# A nanobody against a Campylobacter PIN-like domain

A histidine sits on one strand of this site, in the company of aromatic, aliphatic and charged side chains. The target is a PIN-like domain-containing protein from Campylobacter, possibly a single domain of it, and the binder is a 114-residue nanobody. All structures and binding outcomes here are computer predictions, not measurements.

Target sequence: MKAYLIDAENVSPHNFFKNYKVKKEEKNIFYIVGNSHLHFNTRCLKILSKTKYEIFTFDHPSKDYADKIILTLLGILATKKKITDIYIISNDKIFENLEYMYEFFGKEIHLIHIQKEEPFFLKHEKDIIKLLEKAKTKSEFHTLLQKTYQKAATNIYRFIKMNRSELLKTLENA

Starting nanobody: QVQLVESGGGLVQAEGSLRLSCLVSGDTSNVDTIGWYRQAPGKQREFVARIVDDVYIDYADSVRGRFTISKDNSKKTLYLQMGSLQPEDTAVYYCRLYKKGRYWGQGTQVTVSS

Predicted starting complex, target first:
């Protein structure tokens, strides 16, 4: 049996379940850990309706609280003979280096990192640089981005401002 | 009993490409998590890429965007397409199956010359 520990403070359950493949020959259990304001879309609910699951919620402001609950669940699962494989869905580095779970308890740990989509800037960098070369001001550049990329323009501009701010130095303010 | 055999290593110039293969043989039922590791001389073995639960792909930051992991279940083969190779990518590359018993291949040498 496979157990899935979902760190919903770090990874949206939707982002995990959209790629999840139901396997008819396997019985799985899901443990979803997060703040009391968790949201589930219809795909999540359809999958969960066919499986065993438990939801652990809390109203604590600490970001580490979910990590503590997940590590406690790992200790409980170590005692369950039916559980052979444990999947941890989180990008948090605290869940790296859990090899001792196999050595001490015979539980294989699988880390599932939910990759962020490739930034739209990186996909279209050459074309975006051409738009930058046409603009004289930051406002004009943002307008060209909106004309070319519509809804993605704000995210492209934010990415450049946060990660490649040197590209904006050639532009005048306003 | 499971055996993993890597192939496709060799000498390549910087910025070149190679494709590594890992043939999986034996009891291969439920081979859902499989990946690549590498070990440079005098260094610890490090993670490169893996396919988790058949569908979730992860890469080490040092290879993201340059390497592509894939598998062909009909051929029982895992692939690592390596592009934009640098001298720092020089290592023995190992295939690993995440299954009871922790199966490793014997490794294949990749050497990237400047």
């Amino acid at each position: 049996m496979k157990a899935y520990l979902i760190d919903a403070e770090n990874v949206s359950p939707h982002n995990f379940f959209k790629n999840y493949k139901v396997k008819k020959e396997e019985k799985n259990i899901f443990y979803i850990v997060g703040n009391s304001h968790l949201h589930f879309n219809t795909r999540c609910l359809k999958i969960l309706s066919k499986t065993k699951y438990e939801i652990f919620t809390f109203d604590h402001p600490s970001k580490d609280y979910a990590d503590k609950i997940i590590l406690t669940l790992l200790g409980i699962l170590a005692t369950k003979k039916k559980i052979t494989d444990i999947y941890i869905i989180s990008n948090d580095k605290i869940f790296e280096n859990l090899e001792y779970m196999y050595e001490f308890f015979g539980k294989e740990i699988h880390l599932i990192h939910i990759q962020k989509e490739e930034p739209f800037f990186l996909k279209h960098e050459k074309d975006i640089i051409k738009l930058l070369e046409k603009a004289k001001t930051k406002s004009e550049f943002h307008t060209l981005l909106q004309k070319t990329y519509q809804k993605a323009a704000t995210n492209i501009y934010r990415f450049i401002k946060m990660n490649r701010s040197e590209l904006l130095k050639t532009l005048e303010n306003a | 009993q499971v055996q993993l055999v890597e192939s496709g290593g060799g000498l390549v110039q910087a910025e070149g490409s190679l494709r590594l293969s890992c043939l999986v043989s034996g009891d291969t039922s439920n081979v859902d998590t499989i990946g690549w590791y590498r070990q440079a001389p005098g260094k610890q073995r490090e993670f490169v890429a893996r396919i988790v639960d058949d569908v979730y792909i992860d890469y080490a930051d040092s290879v993201r965007g340059r390497f592509t992991i894939s598998k062909d279940n009909s051929k029982k083969t895992l692939y690592l397409q390596m592009g934009s190779l640098q001298p720092e990518d020089t290592a023995v590359y190992y295939c690993r199956l995440y299954k009871k018993g922790r199966y490793w291949g014997q490794g294949t040498q990749v050497t990237v010359s400047s």

Numbering is sequential along each chain and follows no antibody scheme. Every swap is made in the binder and judged against the baseline, the best design so far.

## Trial 1: T33Q

The binder's T33, in CDR1, hydrogen-bonds to and packs against target H110. Applied to the starting design, T33Q is predicted to favor binding, and it enters the baseline.

Glutamine keeps the hydrogen bond. Its neighbor D32 now packs against H110 and bonds to target Y87, despite approaching the like-charged target D85. The longer side chain may let the loop settle better while still reaching the histidine.

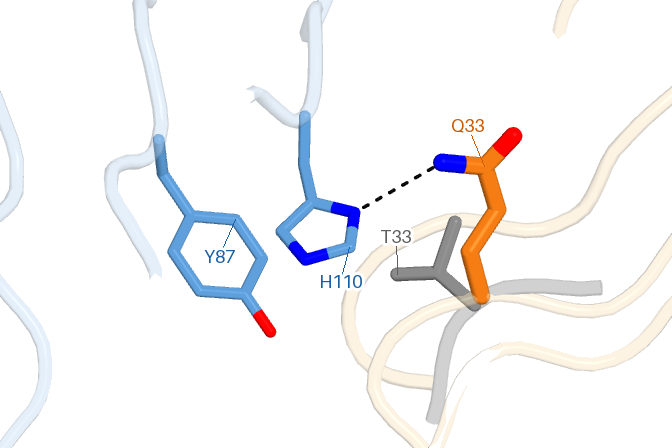
T33Q beside target Y87 and H110, with the old side chain gray, the new one orange and target residues blue. In every panel, a dashed line is a polar contact in that particular model; the text counts only contacts that most of the models share.

## Trial 2: D32E and R102K

Binder D32 forms a salt bridge with target K2 and touches Y87 and H110. In CDR3, R102 pairs with target E99 and E108 and packs against target Y102. The variant is expected to lose much affinity and is dropped.

E32 loses the salt bridge and the Y87 hydrogen bond, while K102 only grazes E108. The charges are unchanged, so reach and shape probably matter, though either swap could be responsible.

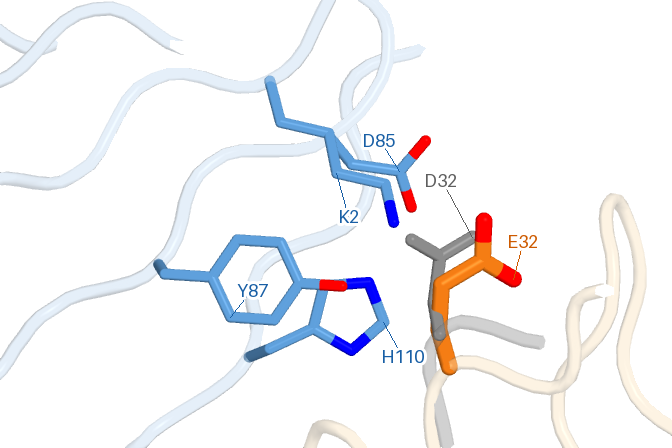
D32E with target K2, D85, Y87 and H110.

## Trial 3: V52Y and Y56W

In CDR2, V52 rests on target Y87 and I112. Binder Y56 lies against target F16, N19, I112 and I114, and hydrogen-bonds to the backbone of F16 and Y20. Together the swaps severely compromise predicted affinity, so the baseline stands.

Tryptophan keeps the packing but not the backbone bonds. Y52 leaves Y87 and bonds to the target's L111 backbone, while binder D32 loses its Y87 bond. The added bulk may disturb the fit.

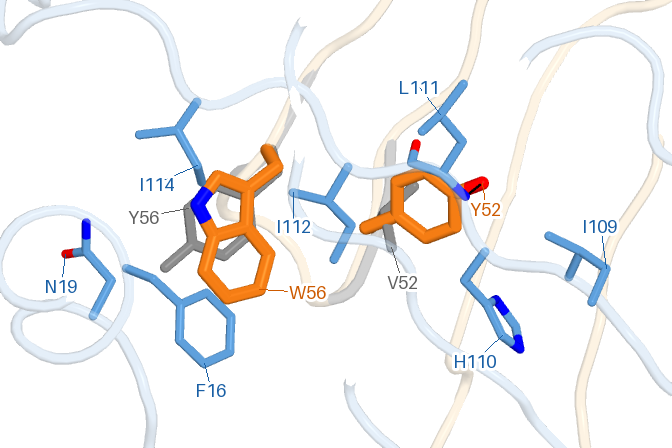
Y56W and V52Y near target F16, N19, H110, L111 and I112, with the old binder laid onto the new pose.

## Trial 4: D54E and D58N

Binder D54 has no steady target contact, while D58 hydrogen-bonds to and packs against target H113. Applied to the baseline, the pair favors binding in the model, and both swaps carry forward.

The pose shifts: N58 bonds to the H113 backbone, and the backbone of binder Y59 reaches target Q115. A neutral amide can donate as well as accept hydrogen bonds, which may suit exposed backbone. E54 still makes no steady contact, but neither swap is tested alone.

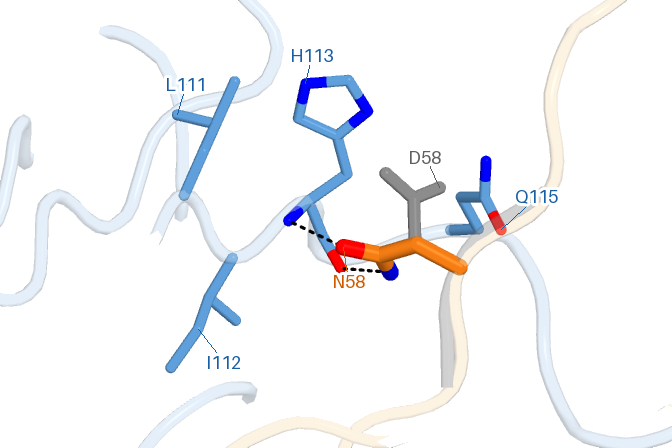
D58N near target L111, I112, H113 and Q115, with the old binder laid onto the new pose.

## Trial 5: Y56R

Binder Y56 sits among target F16, N19, I112 and I114, bonded to the backbone of F16 and Y20. The Y56R variant is predicted to lose a great deal of affinity and is set aside.

The model cannot place it with confidence. A flexible, charged side chain is probably a poor substitute for a flat ring in this largely nonpolar spot.

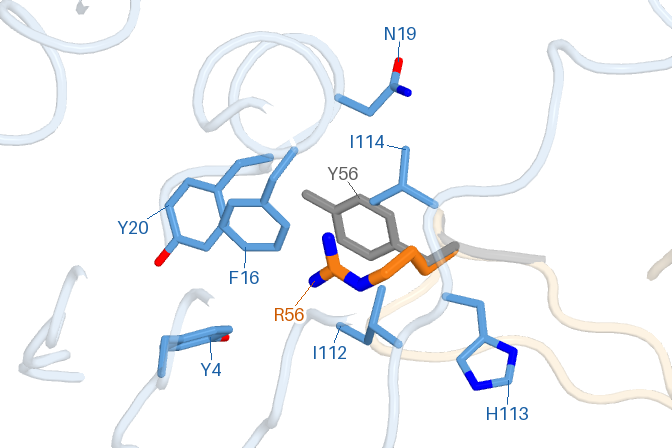
Y56R among target F16, N19, Y20, I112 and I114, with the variant laid onto the earlier design's pose.

## Trial 6: R102Y

Binder R102 forms salt bridges with target E99 and E108 and leans on target Y102. Introduced into the binder, R102Y sharply lowers computed affinity and is not kept.

The new tyrosine bonds to and packs against E108 but loses the other partners. This acidic patch seems to need a positive group that can span the glutamates.

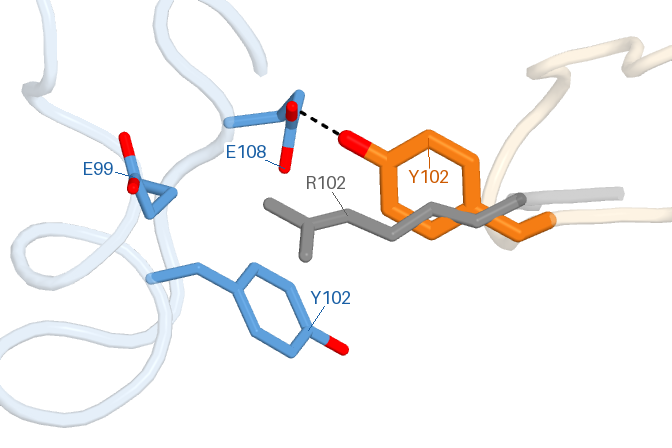
R102Y facing target E99, Y102 and E108.

## Trial 7: Q33T and V52I

Binder Q33 hydrogen-bonds to target H110, and V52 packs against target Y87 and I112. The combination is predicted to disfavor binding, leaving the baseline unchanged.

Both new residues keep those partners, but binder D32 slips off H110 and Y59 loses target Q115. Undoing trial 1 may explain the decline, so the effect of isoleucine remains unclear.

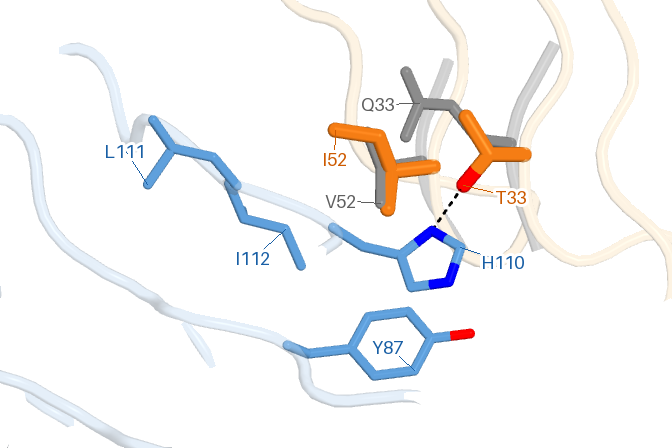
V52I and Q33T with target Y87, H110, L111 and I112.

## Trial 8: V55T

Binder V55 packs against target N19 and K21. The V55T variant is expected to keep roughly the baseline's affinity, and valine stays.

The similarly sized threonine trades that packing for a hydrogen bond to the N19 backbone, apparently an even exchange.

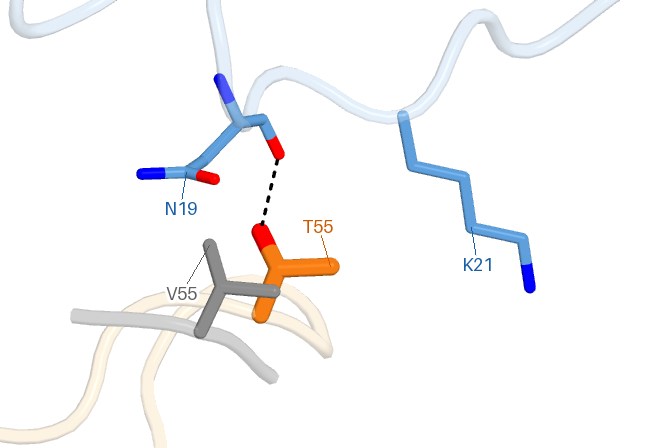
V55T beside target N19 and K21.

## Trial 9: Q33T and Y56F

Binder Q33 bonds to target H110, while Y56 combines ring packing with bonds to the target's F16 and Y20 backbone. With both swaps, predicted affinity is compromised, and neither is kept.

The pose shifts, and F56 retains the packing but has no hydroxyl for the backbone bonds. That could be costly, but Q33T also appears in trial 7, with a similar decline, and may account for this one.

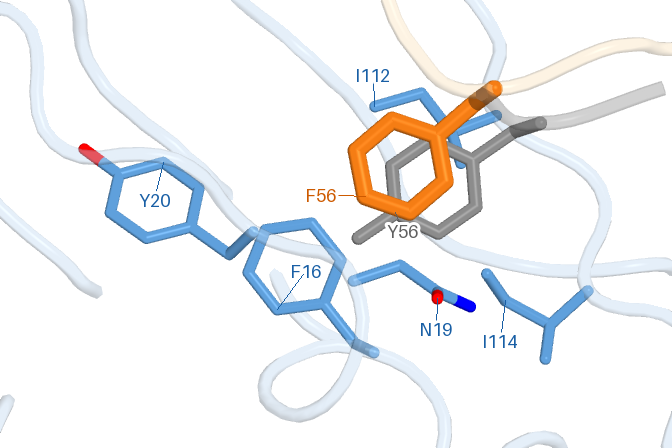
Y56F among target F16, N19, Y20, I112 and I114.

## Trial 10: D32H and Y56I

Binder D32 pairs with target K2 and bonds to Y87, and binder Y56 occupies the space between target F16 and I114. Applied to the baseline, these swaps strongly disfavor binding in the prediction and are discarded.

No reliable pose emerges. Histidine gives up the negative charge facing K2, and isoleucine lacks both ring and hydroxyl; either loss could be responsible.

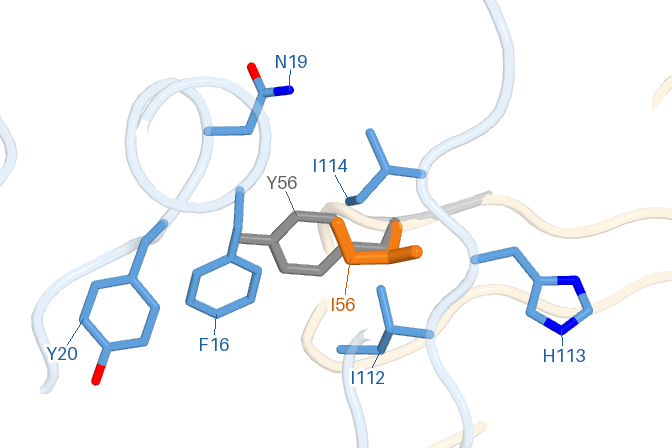
Y56I near target F16, N19, Y20, I112 and I114, with the variant laid onto the earlier design's pose.

## Trial 11: Y56I and Y98E

Binder Y56 contacts the target around F16 and I112, while Y98, in CDR3, packs against target E108 and H110. The variant is expected to lose much of its affinity, and the baseline holds.

Again the pose is uncertain. Glutamate could be repelled by E108, although Y56I, shared with trial 10, might suffice to explain the loss.

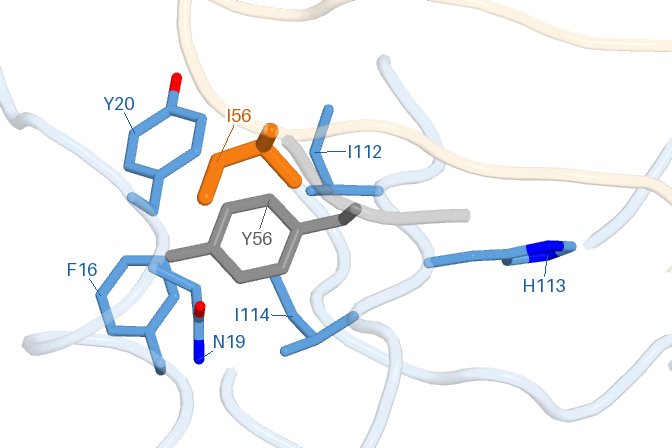
Y56I with target F16, N19, Y20, I112 and I114.

## Trial 12: R50G and Y56A

In CDR2, R50 packs against target L111 and bonds to its backbone, while Y56 reaches target F16, N19, Y20, I112 and I114. The pair gives a far lower modelled affinity and is not carried forward.

In a shifted pose, G50 has no steady partner and A56 touches only I112. Alanine probably leaves the tyrosine's space unfilled, and glycine may loosen the binder.

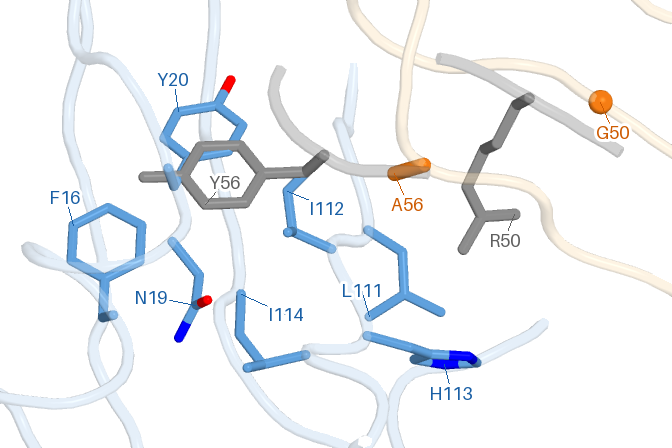
Y56A and R50G near target F16, N19, Y20, L111, I112 and I114.

## Trial 13: R50M and D53M

Binder R50 holds target L111. Binder D53 forms a salt bridge with target K23, bonds to Y4 and packs against Y4 and Y87. The swaps are predicted to be about binding-neutral, so the baseline remains.

M50 makes no steady contact, while M53 lies against target Y4, Y20 and Y87. Binder Q33 and N58 gain bonds to the target's I109 and L111 backbone, perhaps offsetting the lost polar contacts.

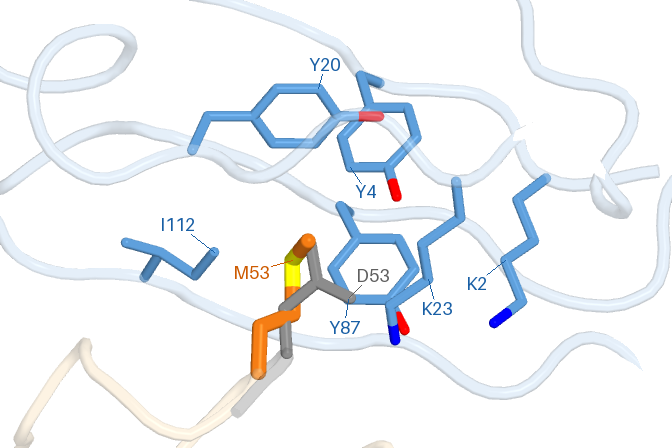
D53M among target Y4, Y20, K23 and Y87.

## Trial 14: R50N and D53L

Binder R50 bonds to the target's L111 backbone, and D53 sits against target Y4 and Y87 while pairing with K23. The variant is predicted to gain affinity and becomes the baseline.

The pose shifts, N50 has no steady contact, and L53 packs against Y4 and Y87. Binder Q33 and N58 gain the same backbone bonds as in trial 13, so those alone do not explain the gain. Compact leucine may fit the tyrosines better than methionine, but asparagine could also contribute.

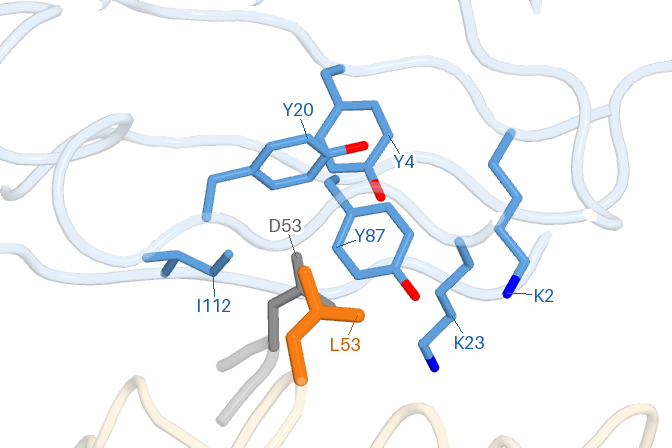
D53L among target Y4, Y20, K23 and Y87.

## Trial 15: V52I and Y56S

Binder V52 packs against target Y87 and I112, and Y56 bonds to the target's F16 and Y20 backbone. Introduced together, the swaps greatly reduce computed affinity and are dropped.

I52 adds contact with target H110, but S56 touches only Y20 and I112. Serine's hydroxyl probably sits too close to its own chain to replace tyrosine's, although isoleucine may share the blame.

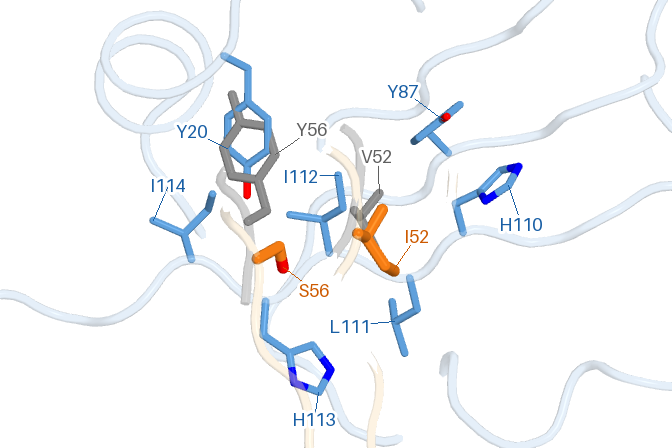
Y56S and V52I with target Y20, Y87, H110, I112 and I114.

## Trial 16: Y56W and R102Y

Binder Y56 packs around target F16 and bonds to nearby backbone, while R102 pairs with target E99 and E108. Applied to the baseline, the swaps are predicted to disfavor binding heavily, and neither is kept.

W56 packs without the backbone bonds, and the tyrosine at binder position 102 reaches only E108. Binder R96 also loses its salt bridge to E108. R102Y is costly alone, so tryptophan's share is unknown.

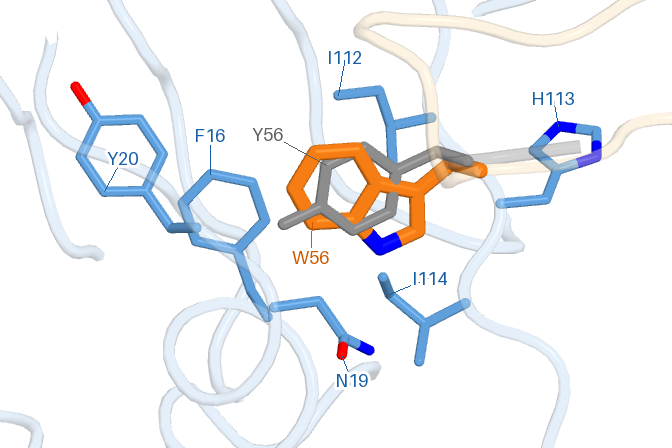
Y56W among target F16, N19, Y20, I112 and I114.

## What this target wants

The best design comes from trial 14 and carries T33Q, R50N, D53L, D54E and D58N. Its interface is modelled with confidence, and it is predicted to bind far better than the start.

Final nanobody: QVQLVESGGGLVQAEGSLRLSCLVSGDTSNVDQIGWYRQAPGKQREFVANIVLEVYINYADSVRGRFTISKDNSKKTLYLQMGSLQPEDTAVYYCRLYKKGRYWGQGTQVTVSS

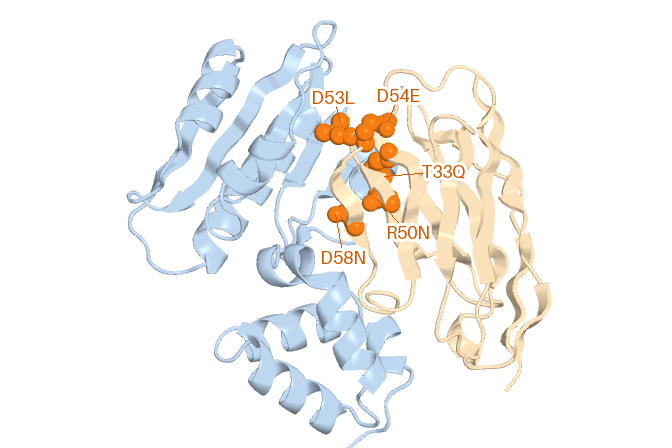
The final complex, with the target pale blue, the binder pale orange and side chains that differ from the start as orange spheres.

The predictions favor tyrosine at binder position 56, where it packs among target F16, N19, I112 and I114 and bonds to backbone. Every variant lacking it fares worse, though only arginine is tested alone. They also favor arginine at binder position 102, facing target E99 and E108, and glutamine over threonine at 33, beside target H110.

Evidence from paired swaps is less direct. It supports binder D32 against target K2 and Y87, compact nonpolar V52 and L53 around target Y87, N58 along the backbone of target L111 and H113, and Y98 over target E108 and H110. Binder position 55 accepts valine or threonine, and R50's contact appears dispensable.

The swaps to avoid, on these predictions, are those that give up the ring or hydroxyl at binder position 56, remove the charge at 102, or put an acid at 98 or a bulky ring at 52.